The target was glutathione transferase.

Target sequence: MQVFFSPASPYVRKVMVMAHETGQTVEKLSSAASPVERDQTIVAHNPTGKVPTALLPDGSALYDSRAICRWLDAQHAGPKLYPEGDWAVLRREALADGLLDAALLARYETVMRPADKLWPAWLQGQMDKIASSLVAMEQEVSQLTGVDAGTLAIGCALAYLDFRFPDHPWRTDHPRLARWFDDLSERPSFVQTQPTA

Starting minibinder: SRELSPEERERLGDSLLEYLRERRAEYAASEARGASPLERRAKRRSLRWIVIQFLRQAEEGGTPENAEGFRELLEELD

The two are predicted to dock like this:
Amino acid sequence: MQVFFSPASPYVRKVMVMAHETGQTVEKLSSAASPVERDQTIVAHNPTGKVPTALLPDGSALYDSRAICRWLDAQHAGPKLYPEGDWAVLRREALADGLLDAALLARYETVMRPADKLWPAWLQGQMDKIASSLVAMEQEVSQLTGVDAGTLAIGCALAYLDFRFPDHPWRTDHPRLARWFDDLSERPSFVQTQPTA
Amino acid sequence: SRELSPEERERLGDSLLEYLRERRAEYAASEARGASPLERRAKRRSLRWIVIQFLRQAEEGGTPENAEGFRELLEELD
Repeated sequence: MQVFFSPASPYVRKVMVMAHETGQTVEKLSSAASPVERDQTIVAHNPTGKVPTALLPDGSALYDSRAICRWLDAQHAGPKLYPEGDWAVLRREALADGLLDAALLARYETVMRPADKLWPAWLQGQMDKIASSLVAMEQEVSQLTGVDAGTLAIGCALAYLDFRFPDHPWRTDHPRLARWFDDLSERPSFVQTQPTA
Repeated sequence: SRELSPEERERLGDSLLEYLRERRAEYAASEARGASPLERRAKRRSLRWIVIQFLRQAEEGGTPENAEGFRELLEELD
């Protein structure tokens, strides 16, 4: 599998983490997509123009990260990251991705939006979504056991906050989640996939 | 796009500060309106992060009155 890659994308990282956890190799393709400039090499395969976009061995394209991750999980004989019938895993992946969606919108509003066009109410709305998502994760932390698509996705979301939101003190109000994440982040899949700008 | 003038930066900072002061007032009143301690802590942290970003912008952009206003607001959210 080849993947259009960005070293700063948490959704690409989720694919790379799950590939590592399942013993699978992914070939990285360079990309230059942004919220305001399209990468036509990606658009040729994925009309949304986003990373990750996968090129499968049969030559077909697959996206988004959720579909790619499920395809990866179907290619190995080990313990499943998406256990059949486990709706909590899917809900937790969606919770993590929802936090990440808000974080990206907040980041783009602060770093890419022209300063005189910034909309504070929009930014506040994104930050409120991050806050409520963290509350939910802390409340569920005793249920975040083992390694699955839900726990790995939550790990990627929290790592993204550390990477792009270093002034956000999410650990202060979520100490159990912080301890859980510190343990998860020691896994080789997280050590070897750390984001860069 | 051109860089903003000092006057444009100051007006932008004034508008942002006014907005965030209103959000801080809503936060201060939220306990009386029934918001839980957990919800209130989350809102405080969210507001603090936003204030920090605009404080840095004011410091980098050379708008010291805006920076002072954001610093005062940050202390009120401590």

All structures and outcomes here came from computational prediction, and none was measured in an experiment.

The first step was L16M, in the binder's first helix, where Leu16 rested against the target's Pro120. The change was expected to leave binding as it was. Methionine lay against the same proline, so either hydrophobic side chain seemed adequate, and the parent sequence kept leucine.

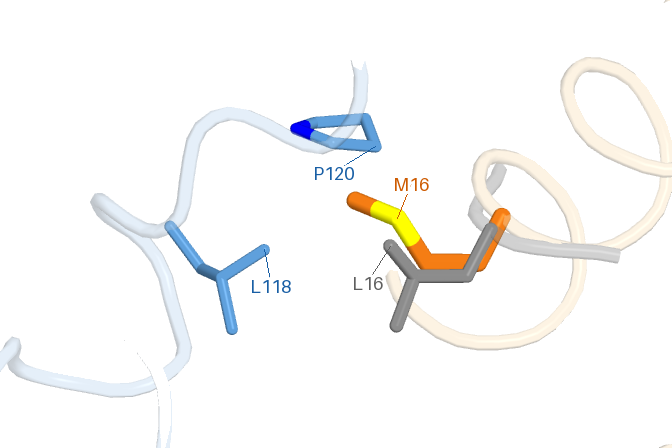
L16M beside the target's Leu118 and Pro120, with the old side chain in gray, the new one in orange and target residues in blue. These views use one predicted model apiece and draw its polar contacts as dashes; a bond that most other predictions lack is treated as absent in the text.

Next came L12I, a turn earlier on that helix, where leucine contacted the target's Ala115. By the prediction, this variant should bind more tightly than the parent sequence. Isoleucine kept Ala115 and also reached the target's Asp116, suggesting that its branched shape fitted this loop better. The change was carried forward.

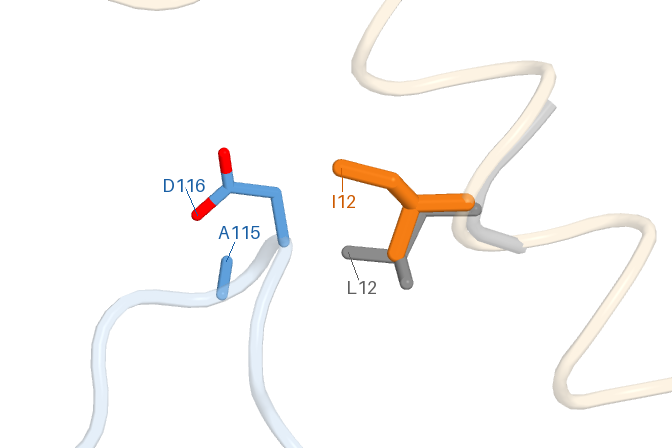
L12I with the target's Ala115 and Asp116.

Q53R replaced a glutamine in the second helix that only grazed the target's Asp167. The mutation was predicted to compromise affinity and was dropped. Arginine settled against the target's Thr110, and although contacts appeared elsewhere, the binder's Trp49 lost its packing with Thr110 and Asp167. The longer side chain may have crowded the tryptophan.

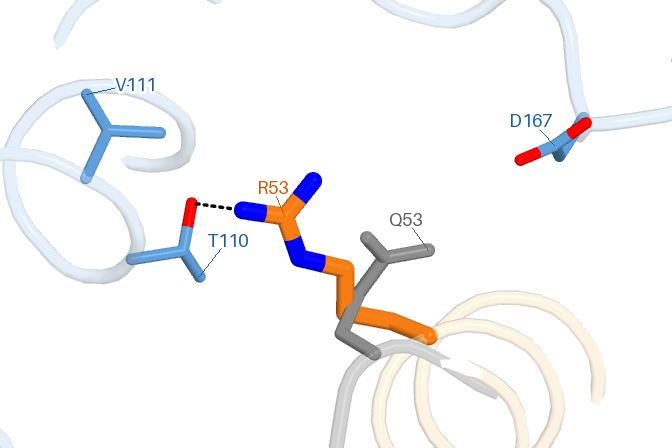
Q53R with the target's Thr110, Val111 and Asp167.

Y19I changed a first-helix tyrosine that lay across the target's Pro120 and Ala121. It was expected to weaken binding greatly, so tyrosine stayed. The variant could not be placed reliably on the target. Aromatic rings stack well against proline, and isoleucine probably could not supply that flat surface.

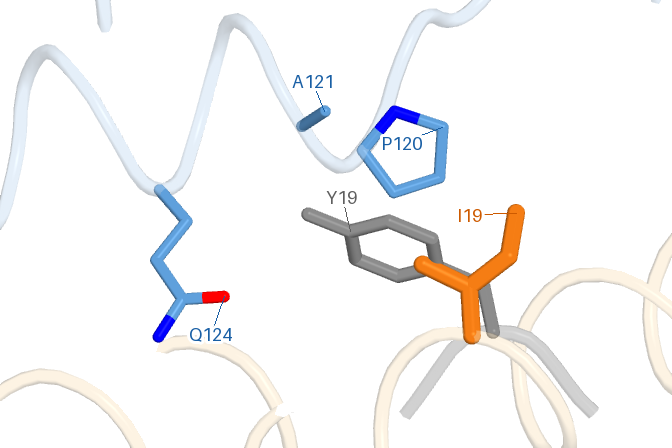
Y19I with the target's Pro120, Ala121 and Gln124.

L38Q+R45K altered two positions in the second helix. Leu38 had touched the target's Val135, while Arg45 lay against its Thr172 and Asp173, forming a salt bridge with the latter. The double variant was modelled as binding more tightly and became the parent sequence. Gln38 still met Val135. Lys45 kept the salt bridge, touched the target's Pro169 and hydrogen bonded to Thr172. The binder's Arg2 and Arg41 also gained salt bridges to the target's Asp116 and Asp173, respectively. Better polar pairing may have helped, but this step alone could not credit either change.

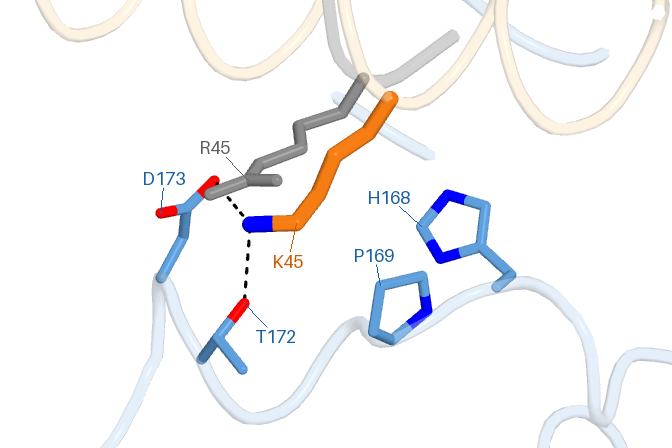
R45K with the target's His168, Pro169, Thr172 and Asp173.

K45S then shortened the lysine that engaged the target's Pro169, Thr172 and Asp173. The mutation was predicted to spare affinity, and lysine was retained. Serine made only glancing contacts, but the binder's Gln38 and Ser46 gained hydrogen bonds to the target's Gln139 and Asp128, respectively. Either these compensated or the lost salt bridge had contributed little.

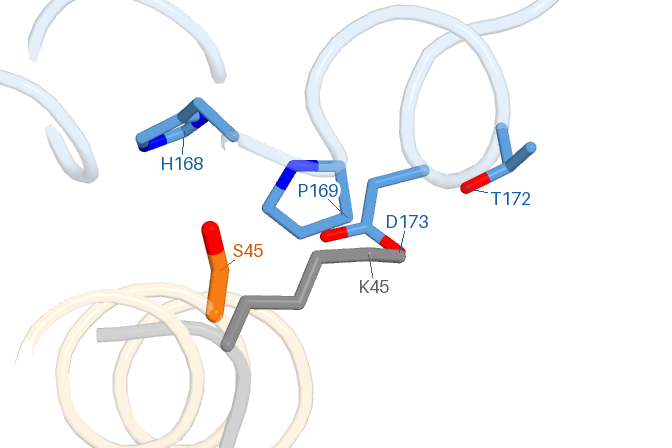
K45S with the target's His168, Pro169, Thr172 and Asp173.

F54K replaced a second-helix phenylalanine nestled against the target's Leu118 and Leu123. It was expected to weaken binding severely and was discarded. No dependable bound arrangement emerged, plausibly because a charged amine was a poor partner for two leucines.

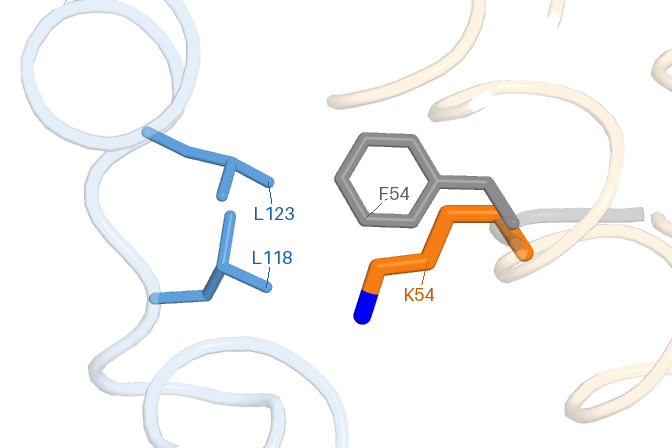
F54K with the target's Leu118 and Leu123.

L47K, on the same helix, changed a leucine that scarcely reached the target's Gln124. According to the model, this variant should bind far less tightly than the parent sequence, so leucine stayed. The complex could not be modelled with confidence, which so slight a contact did not explain. Leu47 may instead have helped hold the binder's helices together.

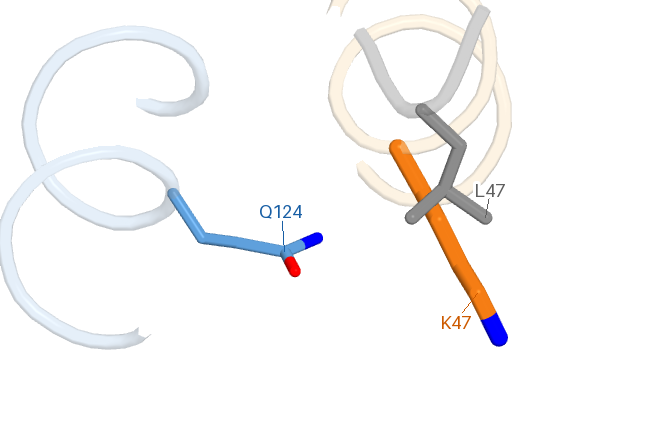
L47K with the target's Gln124.

K45R restored the original arginine where lysine contacted the target's Pro169, Thr172 and Asp173. Computed affinity was about unchanged, and the parent sequence kept lysine. Arginine maintained the bridge to Asp173, while the bridges from the binder's Arg2 and Arg41 disappeared. With lysine, serine and arginine performing alike, the earlier paired gain probably owed more to L38Q.

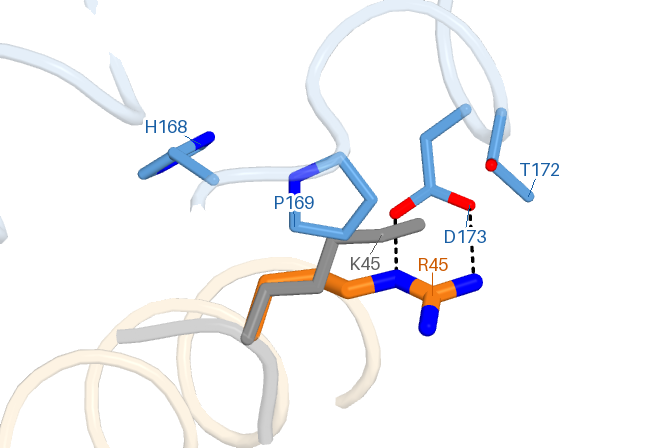
K45R with the target's His168, Pro169, Thr172 and Asp173.

S46V changed the neighbouring serine, which by then only brushed the target's Met127, Asp128 and Ala131. It was expected to improve binding and was adopted. Valine packed against Met127, although the binder's Ile50 gave up its own contact there. A small hydrophobic group likely suited the methionine better than a hydroxyl did.

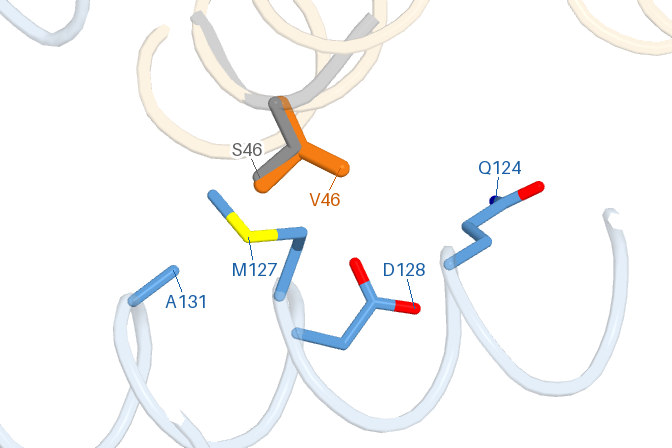
S46V with the target's Gln124, Met127, Asp128 and Ala131.

R23A trimmed a first-helix arginine in marginal contact with the target's Gln124. The variant was predicted to bind much less tightly and was set aside. Alanine remained just within reach of Gln124, but the binder's Gln38, Arg41 and Lys45 lost contacts with the target's Val135, Asp173 and Thr172, respectively. These distant losses hinted that Arg23 supported the binder's shape or orientation.

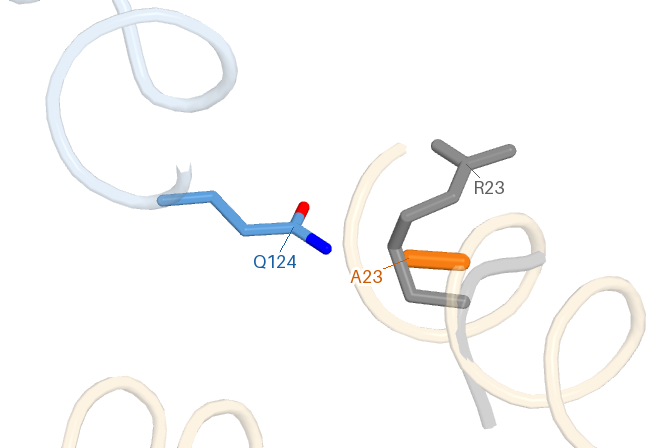
R23A with the target's Gln124.

Y19T revisited the tyrosine on the target's Pro120 and Ala121, which now also hydrogen bonded to its Gln124. The mutation sharply reduced predicted affinity and was not kept. As with isoleucine, there was no trustworthy placement on the target. Neither a polar nor a nonpolar branched residue substituted, pointing to a need for the ring's surface and reach.

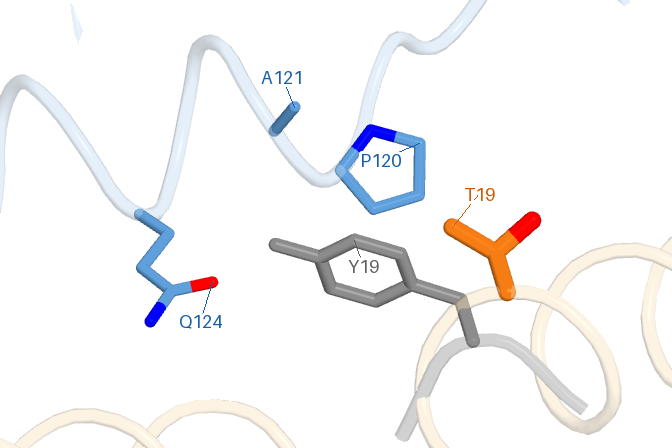
Y19T with the target's Pro120, Ala121 and Gln124.

L16E put glutamate where leucine sat against the target's Pro120. It was expected to weaken binding, and leucine remained. Glutamate hardly met the proline, and the binder's Gln53 lost a hydrogen bond to the target's Asp167. Given that methionine was tolerated, this position appeared to need nonpolar character more than an exact shape.

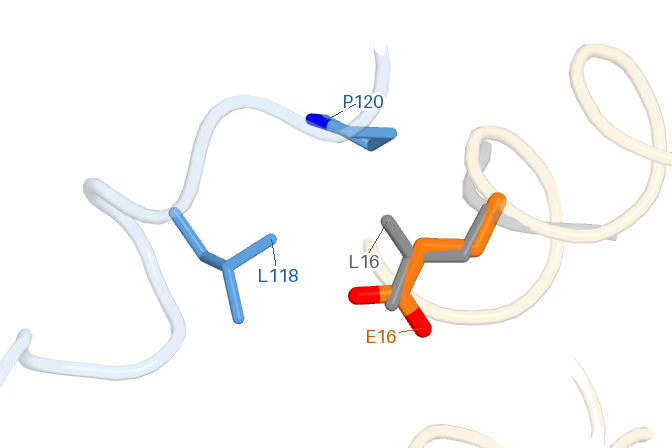
L16E with the target's Leu118 and Pro120.

L4A shortened a leucine in the binder's N-terminal loop that leaned on the target's Asp116. The variant was modelled as binding less tightly than the parent sequence and was dropped. Alanine made no consistent contact with the target, presumably because it was too short to span the gap.

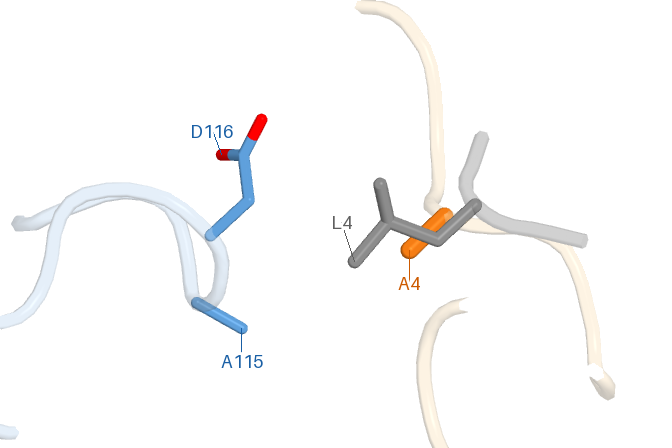
L4A with the target's Ala115 and Asp116.

R41Y exchanged a second-helix arginine that lay against the target's Asp173 and formed a salt bridge with it. The mutation lowered computed affinity, so arginine stayed. Tyrosine still touched Asp173 and hydrogen bonded to it, but the binder's Gln38, Lys45 and Trp49 lost contacts. A neutral hydroxyl may have anchored this region less well than a positive charge.

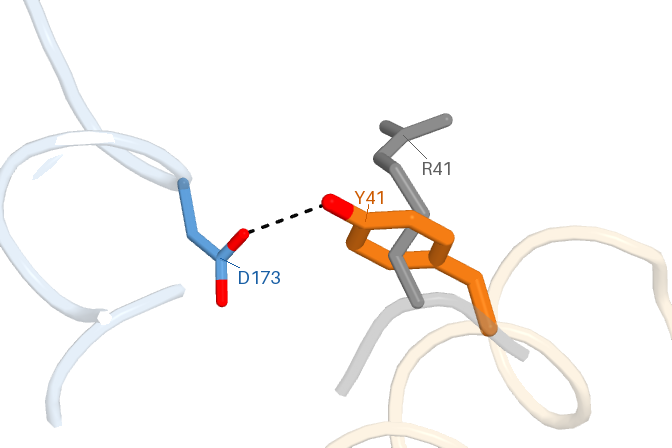
R41Y with the target's Asp173.

I50L changed a second-helix isoleucine set against the target's Leu123 and Gln124. It was expected to improve binding and was kept. Leucine touched the same residues, while the binder's Lys45 gained a hydrogen bond to the backbone of the target's Pro169. The binder's Arg41 lost its packing with Asp173 but retained the salt bridge. The local contacts did not explain the gain, though different branching may have let the helix sit more comfortably.

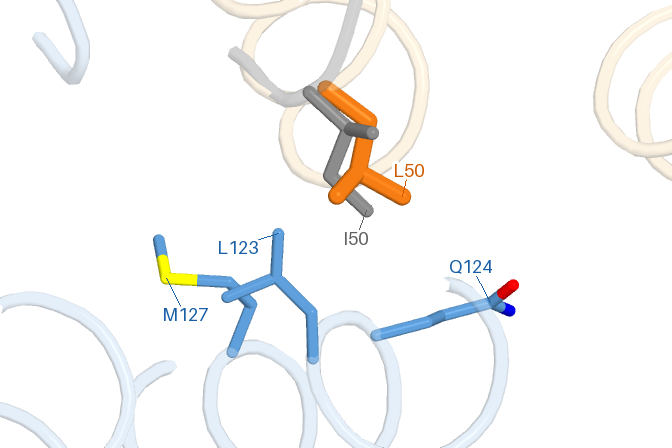
I50L with the target's Leu123, Gln124 and Met127.

The best design overall was L12I+L38Q+R45K+S46V+I50L. It was predicted to bind far better than the starting minibinder, with a confidently modelled interface.

Final sequence: SRELSPEERERIGDSLLEYLRERRAEYAASEARGASPQERRAKRKVLRWLVIQFLRQAEEGGTPENAEGFRELLEELD

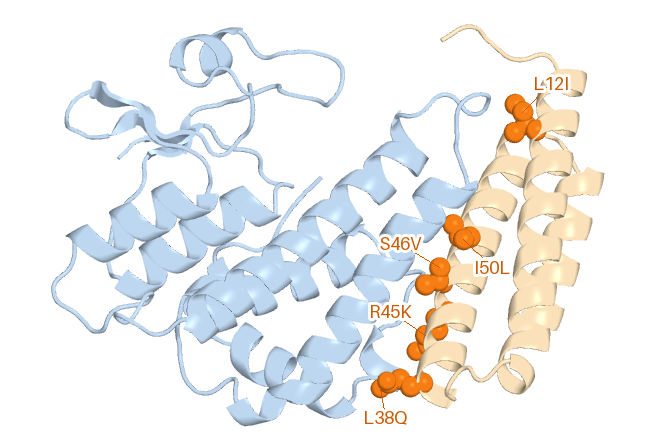
The whole final complex, with the target in pale blue, the binder in pale orange and side chains that differ from the start as orange spheres.

Taken together, the predictions favored hydrophobic coverage of the target from Ala115 to Met127. On the binder, that meant leucine's reach at position 4, isoleucine at 12, leucine or methionine at 16, tyrosine at 19, valine at 46, leucine at 50 and phenylalanine at 54. The binder's Trp49, never itself varied, sat among the target's Thr110, Leu123, Met127, Phe165, Asp167 and His168.

Around that core, the favored design paired the binder's Arg41 and Lys45 with the target's Asp173, and its untested Lys43 and Arg56 with the target's Asp128 and Asp167. Positive charge appeared to matter at 41, whereas 45 was permissive, and glutamine suited 38 and 53. The predictions argued against introducing charge at 16, 47 or 54, placing arginine at 53, or removing the ring at 19. They also favored keeping Arg23 and Leu47, even though both made little direct contact with the target.